# Mutating a nanobody against a bacterial glycosyltransferase

Our target was a bacterial glycosyltransferase family 2 protein.

Target sequence: MTFDHAAPTVRLSVVLPAFNEAENIPRAITAAVDALERLNISFEIIVVDDGSHDDTGTLAQAAQREDPRVRAVHHPRNRGYGAALKSGILSAGRADLLHRRGSAV

Starting nanobody, numbered sequentially along the chain: QVQLVQSGGGLVQAGGSLRLSCAASVRIDSNYVLGWYRQAPGKQRELVADIRGPGRTNYADSGKGRFTISRDNAKNTVYLQMNRLKPEDTAVYYCHARIRFDPSSDAWGQGTQVTVSS

Predicted structure:
Amino acid sequence: MTFDHAAPTVRLSVVLPAFNEAENIPRAITAAVDALERLNISFEIIVVDDGSHDDTGTLAQAAQREDPRVRAVHHPRNRGYGAALKSGILSAGRADLLHRRGSAV
Amino acid sequence: QVQLVQSGGGLVQAGGSLRLSCAASVRIDSNYVLGWYRQAPGKQRELVADIRGPGRTNYADSGKGRFTISRDNAKNTVYLQMNRLKPEDTAVYYCHARIRFDPSSDAWGQGTQVTVSS
């Protein structure tokens, strides 16, 4: 059946689409982590760098290295908010099964 | 840019105590990771302790049980209380601050010498 490899199941996935948000992305991730930690549930944060021209992508990668609950997804070019959101949702459900597809959106 | 001004330090006999202080030029909030590092001559700078978010602390093994990091957000100040000091604690101690998830935000204090005589 469907599950990730014996790792704890992520209960909540939060998708953060970002385009040219280098000044804001560290604080956005911090706010999300702090809020979700108060819920005392397993979670992930998926930052979708939508083809940014500034340091957004670099900062998303650095955040992934700093906290394993943060993942970065990169578009080669800007595709717009909806596409970025869709990419984050698809990334959240890829290793997991159907029960996770609606949890972050 | 964050400026960090340290105070405290000095010469103390083994078994004694010191409190290091570090005042920040800007408001310190939950976005900051604050810490103390030390560097003995000929050695690399090493973490001593840090504090982040809602008071989550992390201590290096060398000072665990003897050192306590704390912060006073109203005074924009971070402290390192060092008890039961040993000659091995002799080093220059540096205050450090960075914004979480922003590796380019590193700021360092000027350093203060701590010397522990046997």
């Amino acid at each position: 059946m469907t599950f990730d490899h014996a790792a704890p199941t992520v209960r909540l996935s939060v998708v953060l689409p970002a385009f040219n948000e280098a000044e804001n992305i560290p604080r956005a991730i911090t706010a999300a982590v702090d809020a979700l930690e108060r819920l005392n549930i397993s979670f992930e944060i998926i930052v979708v760098d939508d083809g940014s021209h500034d340091d957004t992508g670099t900062l998303a990668q650095a955040a992934q290295r700093e906290d394993p609950r943060v993942r970065a997804v990169h578009h080669p070019r800007n595709r717009g908010y909806g596409a970025a959101l869709k990419s984050g949702i698809l990334s959240a459900g890829r290793a997991d099964l159907l029960h996770r597809r609606g949890s972050a959106v | 840019q964050v400026q960090l001004v340290q105070s405290g330090g000095g010469l103390v006999q083994a078994g004694g105590s010191l409190r290091l202080s570090c005042a920040a030029s800007v408001r310190i909030d939950s976005n900051y990771v604050l810490g103390w590092y030390r560097q003995a001559p000929g050695k690399q700078r090493e973490l001593v302790a840090d504090i982040r978010g809602p008071g989550r602390t992390n201590y290096a093994d060398s000072g665990k049980g003897r050192f306590t990091i704390s912060r006073d957000n109203a005074k924009n100040t971070v402290y390192l209380q060092m008890n039961r000091l040993k000659p091995e604690d002799t080093a220059v101690y540096y205050c450090h601050a960075r914004i979480r998830f922003d590796p380019s935000s590193d700021a360092w204090g000027q350093g203060t010498q701590v010397t522990v005589s046997s």

All structures and mutation effects here were computed predictions rather than measurements.

## 1. R98A

With R98A applied in the binder's CDR3 loop, predicted binding to the target was reduced. The arginine had formed a salt bridge with target E66, whereas alanine, short and uncharged, found no lasting partner. That charge pair presumably mattered, and the starting design remained our reference, the best design so far.

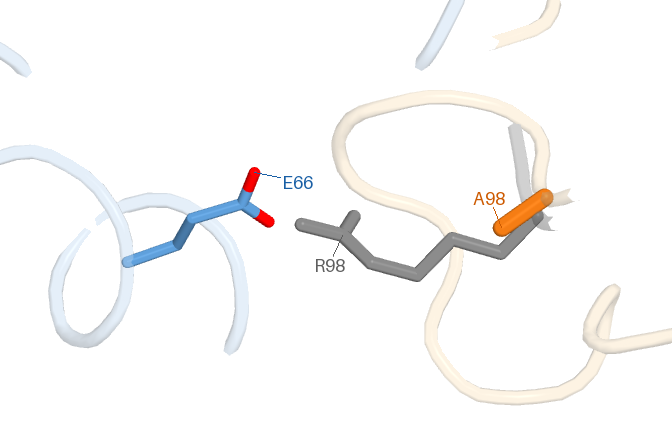
R98A beside target E66, with the old side chain in gray, the new one in orange and the target in blue. Throughout, dashed lines are the polar contacts of just the one model drawn; the discussion ignores those that don't recur across predictions.

## 2. S30D and D102S

As for S30D in CDR1 and D102S in CDR3, the binder was predicted to bind about as well as before. Its new D30 only grazed target T30, and S102 rested against target P26 just as aspartate had. That contact apparently needed no negative charge. Neither mutation was kept.

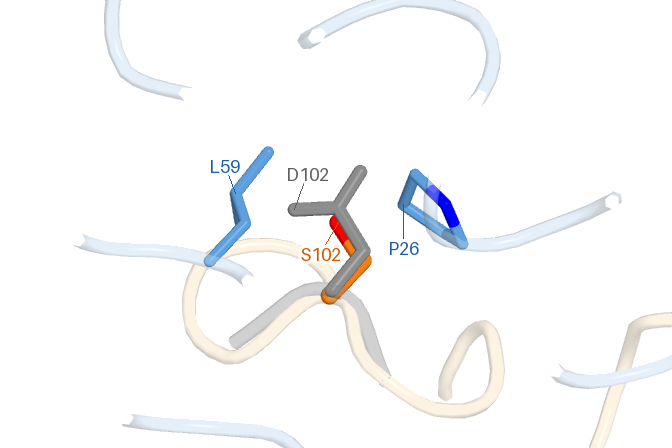
D102S with target P26 and L59.

## 3. R98Y and R100A

Under R98Y and R100A, both in CDR3, the computed affinity moved sharply downward. The two arginines had paired with target E66 and D34, respectively, and without them the binder could not be placed reliably. Leaving two acidic side chains unpartnered was the likely cost, and the reference stood.

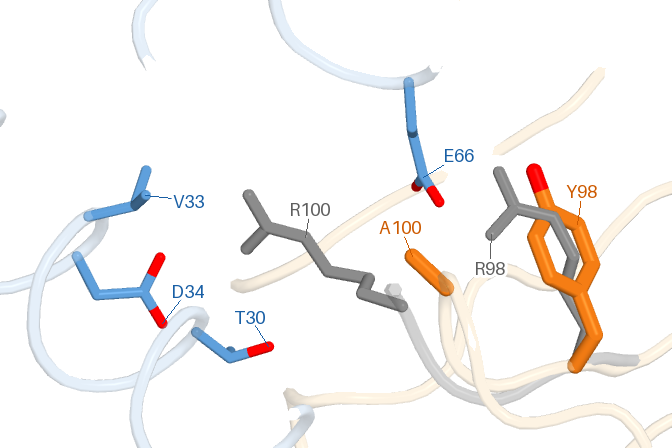
R100A and R98Y laid onto the reference pose, with target T30, V33, D34 and E66.

## 4. S30A and R100G

With S30A and R100G applied, predicted binding was greatly reduced, and the pair was dropped. No dependable pose emerged. Binder S30 had held no stable contact, so suspicion fell on R100G, which removed the bridge to target D34 and may also have loosened the loop.

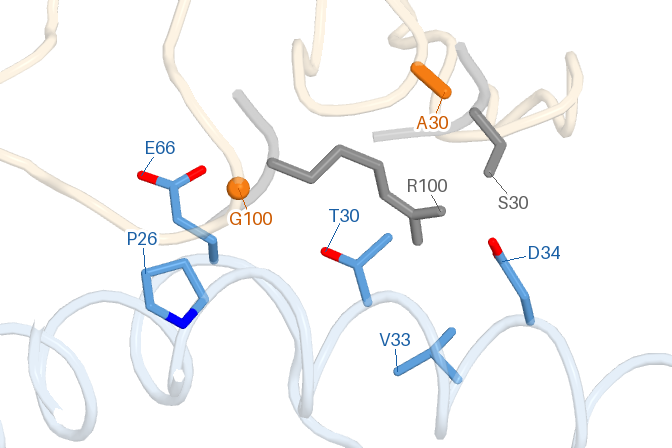
R100G and S30A with target P26, T30, V33, D34 and E66.

## 5. S30Y, N31E and F101W

As for S30Y, N31E and F101W, the modelled binder ended up binding far worse, with no settled pose. In the reference, which we kept, F101 nestled among target P26, I29, T30, V33, A63, E66 and D67, while N31 lay against target R27. Tryptophan may have been too bulky for that pocket, though it was not tested alone.

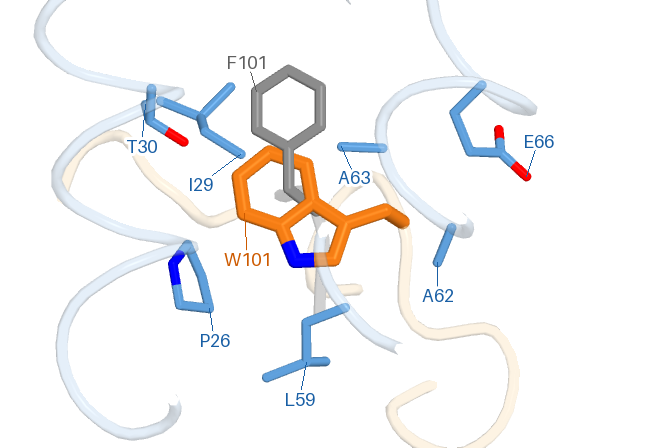
F101W among target P26, I29, T30, A63 and E66.

## 6. N31Q, R98N and F101K

Under N31Q, R98N and F101K, the expected affinity fell steeply, and the binder's placement became uncertain. The variant gave up the R98 bridge to target E66 and put a charged lysine where a ring had filled a largely nonpolar pocket. Either could have hurt, and none of the three was retained.

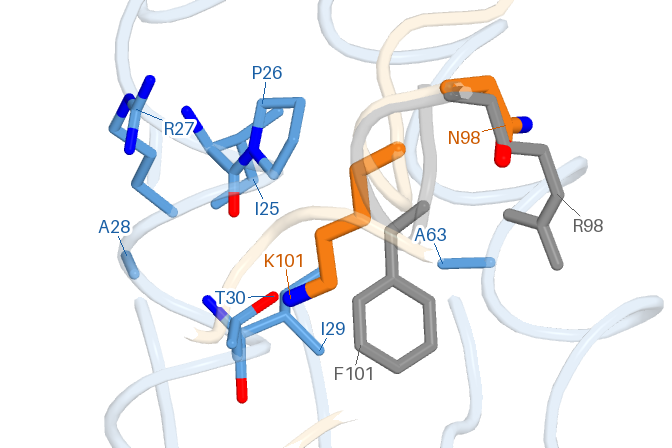
F101K and R98N laid onto the reference pose, with target P26, I29, T30 and A63.

## 7. D29N, N31D and I99S

With D29N, N31D and I99S applied, computed binding was much weaker, so the reference stayed. Binder D29 had formed a salt bridge with target R27, N31 had leaned on that same arginine, and I99 had brushed target P26. Moving the negative charge along CDR1 seemingly did not compensate, but without a trustworthy pose we could say little more.

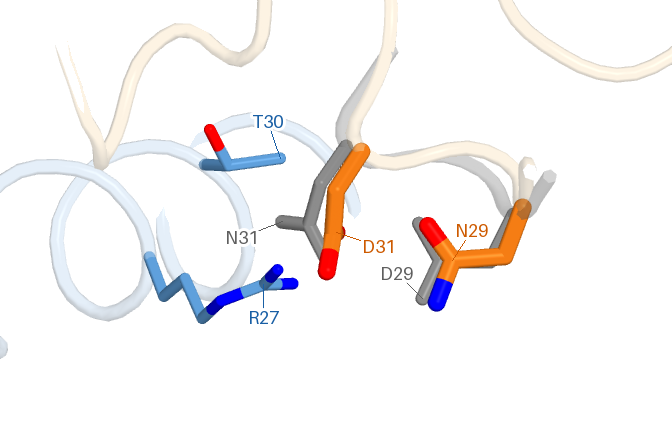
N31D and D29N laid onto the reference pose, with target R27 and T30.

## 8. N31S and P54I

As for N31S and the CDR2 mutation P54I, the binder ended up binding better in the prediction. Proline had made no sustained contact, but isoleucine reached target D34, while the smaller S31 only skimmed target R27 and T30. Added packing against the helix was a plausible cause, although the mutations were not separated. Both entered the new reference.

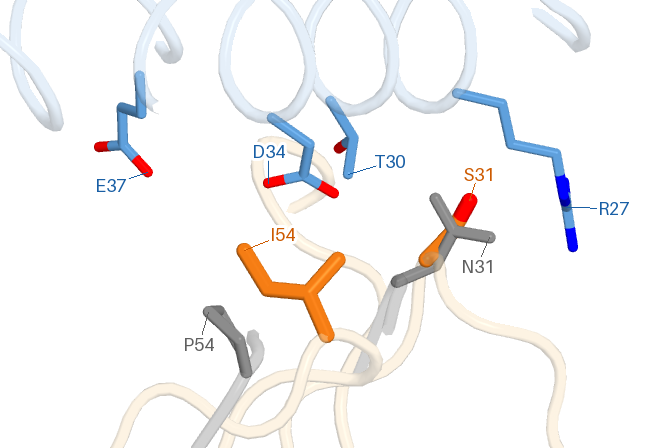
N31S and P54I with target R27, T30, D34 and E37.

## 9. D29G, I99A and R100L

Under D29G, I99A and R100L, the modelled affinity moved far downward. Binder D29 lost its bridge to target R27, A99 made no lasting contact, and leucine lay against target E66 where R100 had bridged D34 and D67.

The pose shifted too, costing CDR2 its I54 packing and the bridges from R52 and R56 to target E37. New hydrogen bonds from binder S30 and S31 apparently could not make up the difference, and the variant was discarded.

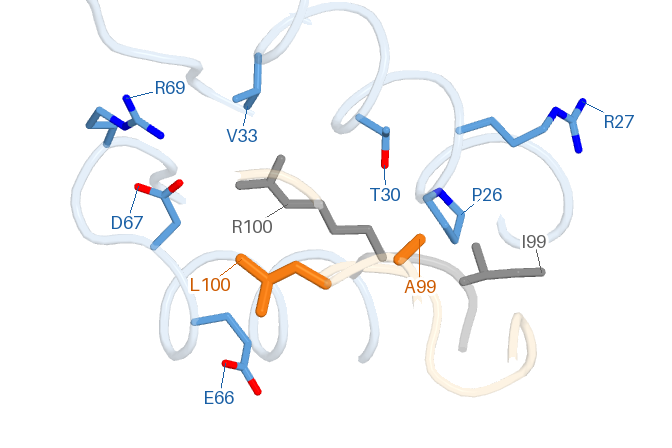
R100L and I99A with target P26, R27, T30, E66 and D67.

## 10. R56V and F101L

With R56V and F101L applied, predicted binding was severely reduced, and no clear pose remained. Valine could not reproduce the salt bridge from binder R56 to target E37, and leucine probably filled the pocket less well than a flat ring. We stayed with variant 8.

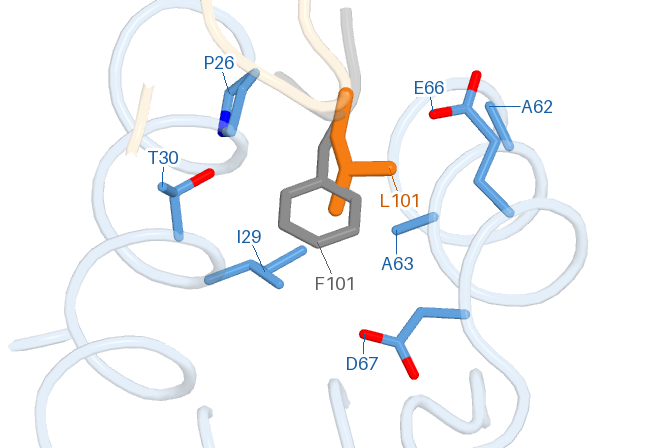
F101L among target P26, I29, T30, A63, E66 and D67.

## 11. F101Y, D102Y and S105T

As for F101Y, D102Y and S105T, all in CDR3, the binder was predicted to bind better. Y101 kept the backbone hydrogen bond to target E66 and all the packing except V33, and added a hydrogen bond to target D67, as its hydroxyl allows. Y102 extended from target P26 to the nonpolar L59, while T105 found no regular partner.

Elsewhere, binder S30 gained a hydrogen bond to target D34, and I54 spread onto target E37 and R38. Binder R52 lost its bridge to E37, and R100 left both target D67 and the like-charged R69. Either tyrosine could have helped, and all three mutations were carried forward.

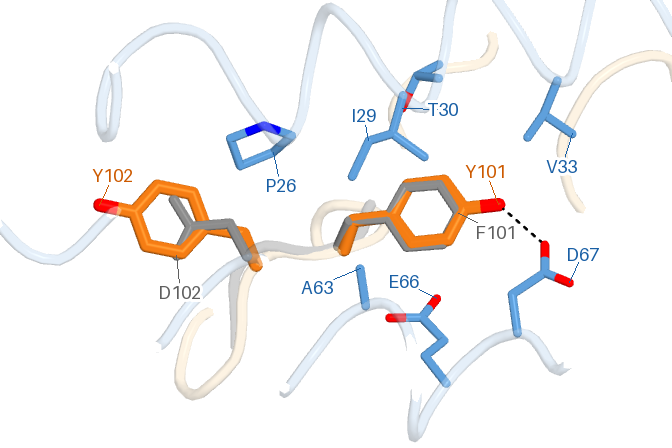
F101Y and D102Y with target P26, I29, T30, A63, E66 and D67.

## 12. S31N

Under S31N, which restored the starting residue, the computed affinity moved upward, giving us a new reference. Asparagine touched target R27 and T30 only lightly, where serine had grazed T30, so local contacts explained little. A new salt bridge from binder R52 to target E66 may have contributed. Looking back, this hinted that P54I had driven the gain in variant 8.

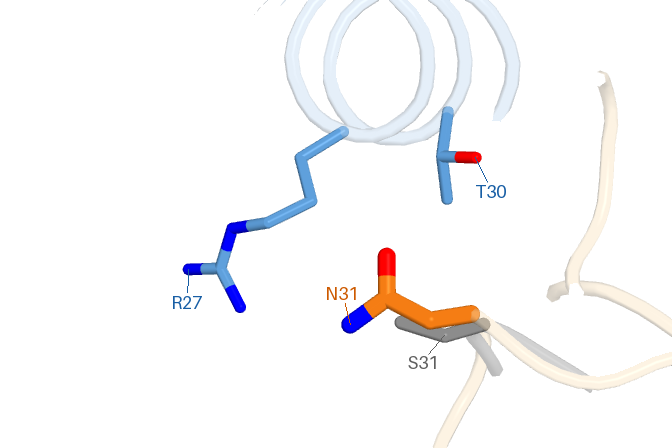
S31N with target R27 and T30.

## 13. S30L and Y101V

With S30L and Y101V applied, expected binding was greatly reduced, and neither was kept. Leucine could not make serine's hydrogen bond to target D34. The binder adopted a different pose altogether, with V101 against target L16, A18, E21 and N24 and its backbone bonded to that of F19. Valine was perhaps too small to anchor the original pocket.

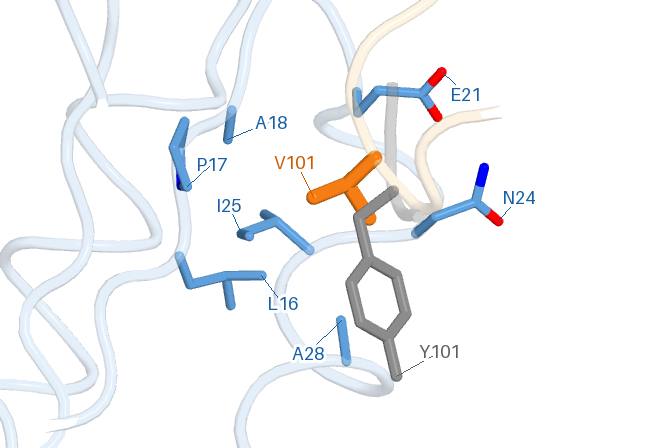
Y101V with the old binder laid onto the new pose, near target L16, A18, E21 and N24.

## 14. R56N, R100Y and Y102H

As for R56N, R100Y and Y102H, the modelled binder ended up binding far worse. Histidine preserved the packing against target P26 and L59, but the arginines' bridges to target E37 and D34 gave way to glancing contacts, and binder S30 lost its hydrogen bond. Binder R52 switched from target E66 to those two acids, apparently without making good the missing charges. The reference held.

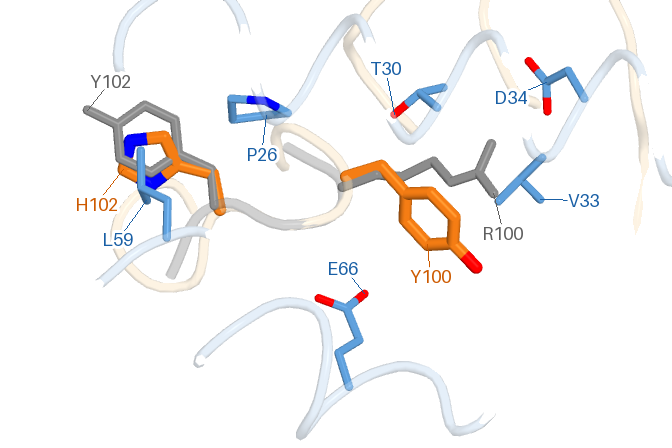
R100Y and Y102H with target P26, T30, D34, L59 and E66.

## 15. S30L, R56N and Y101T

Under S30L, R56N and Y101T, the predicted affinity dropped steeply, with no credible pose. The variant removed the hydrogen bond to target D34, the bridge to target E37 and the ring in the pocket all at once. We could not divide the blame, and it was set aside.

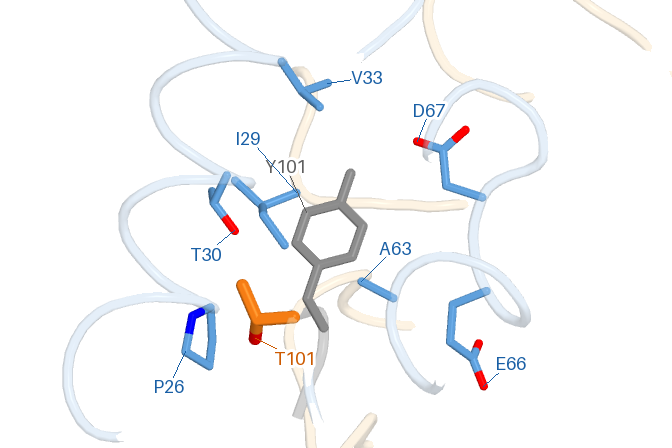
Y101T among target P26, I29, T30, A63, E66 and D67.

## 16. Y101I

With Y101I applied alone, computed binding was drastically reduced, and the binder had no well-defined placement. Here we could assign the effect to one position. Isoleucine is hydrophobic, but it branches near the backbone and offers neither a flat ring nor a hydroxyl for target D67. Hydrophobicity alone seemed insufficient, and tyrosine stayed.

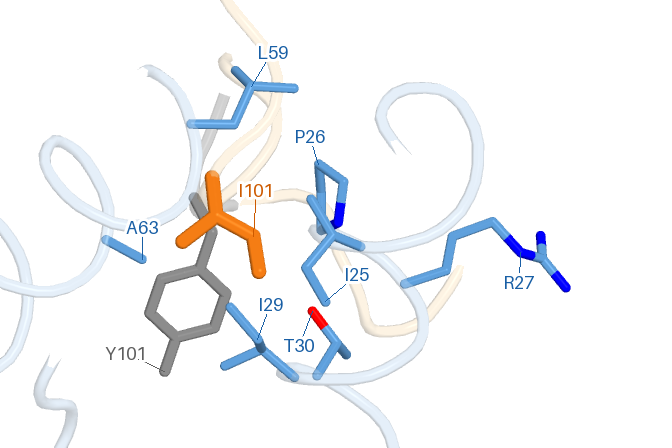
Y101I laid onto the reference pose, with target P26, I29, T30, L59 and A63.

## 17. R56E, R100Y and Y101W

As for R56E, R100Y and Y101W, the binder was expected to bind far worse, and its pose was unresolved. Glutamate would presumably repel target E37, tyrosine could not form a salt bridge with target D34, and tryptophan may again have crowded the pocket. None was adopted.

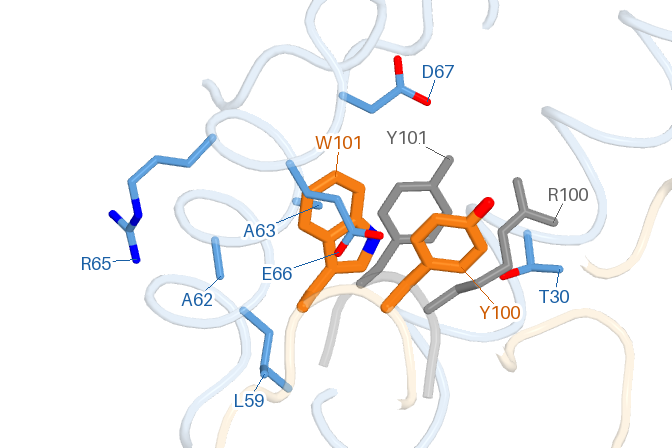
Y101W and R100Y laid onto the reference pose, with target T30, L59, A63, E66 and D67.

## 18. R52V and Y101F

Under R52V and Y101F, the modelled affinity moved downward, leaving the reference unchanged. Phenylalanine still filled the pocket but lacked the hydrogen bond to target D67, and valine gave up the bridge to target E66. Binder R100 also slipped off target T30. The surviving ring may explain why this loss was milder than with Y101I.

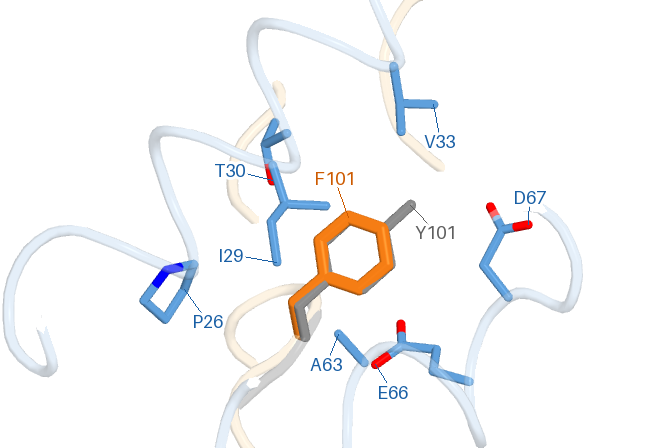
Y101F among target P26, I29, T30, V33, A63, E66 and D67.

## What this target wants from a binder

The best design was variant 12, which differed from the start by P54I, F101Y, D102Y and S105T. It had a confidently modelled interface and was predicted to bind far better than the starting nanobody.

Final sequence: QVQLVQSGGGLVQAGGSLRLSCAASVRIDSNYVLGWYRQAPGKQRELVADIRGIGRTNYADSGKGRFTISRDNAKNTVYLQMNRLKPEDTAVYYCHARIRYYPSTDAWGQGTQVTVSS

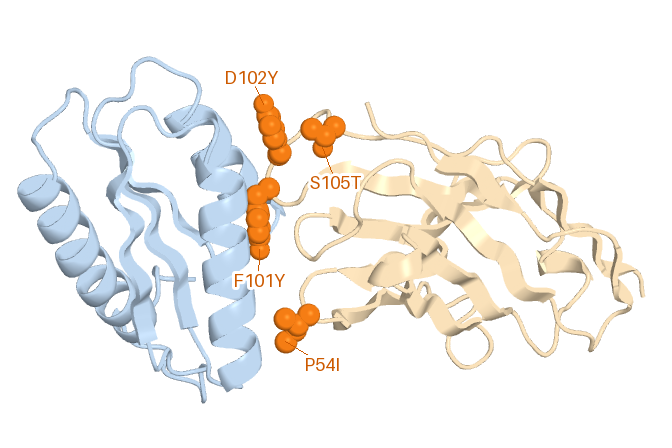
The whole final complex, with the target in pale blue, the binder in pale orange and side chains that differ from the start as orange spheres.

So what did the predictions favor? At the centre, they favored a six-membered aromatic ring at binder position 101, among target P26, I29, T30, A63 and E66, with tyrosine also bonding to D67. Beside it, binder Y102 covered target P26 and L59, and P103 met target A62.

Around that core, they favored arginines facing the target's acids: binder R52 and R98 for E66, R100 for D34, and R56 for E37. The best design also set the nonpolar I54 against target D34, E37 and R38, used the small, polar S30 to bond with D34, and did better with asparagine than serine at 31.

The predictions argued against removing those arginines or putting a nonaromatic side chain at 101, and tryptophan there appeared only in poor variants. Only R98A, S31N and Y101I were tested singly, so the other preferences rested on mutations made together.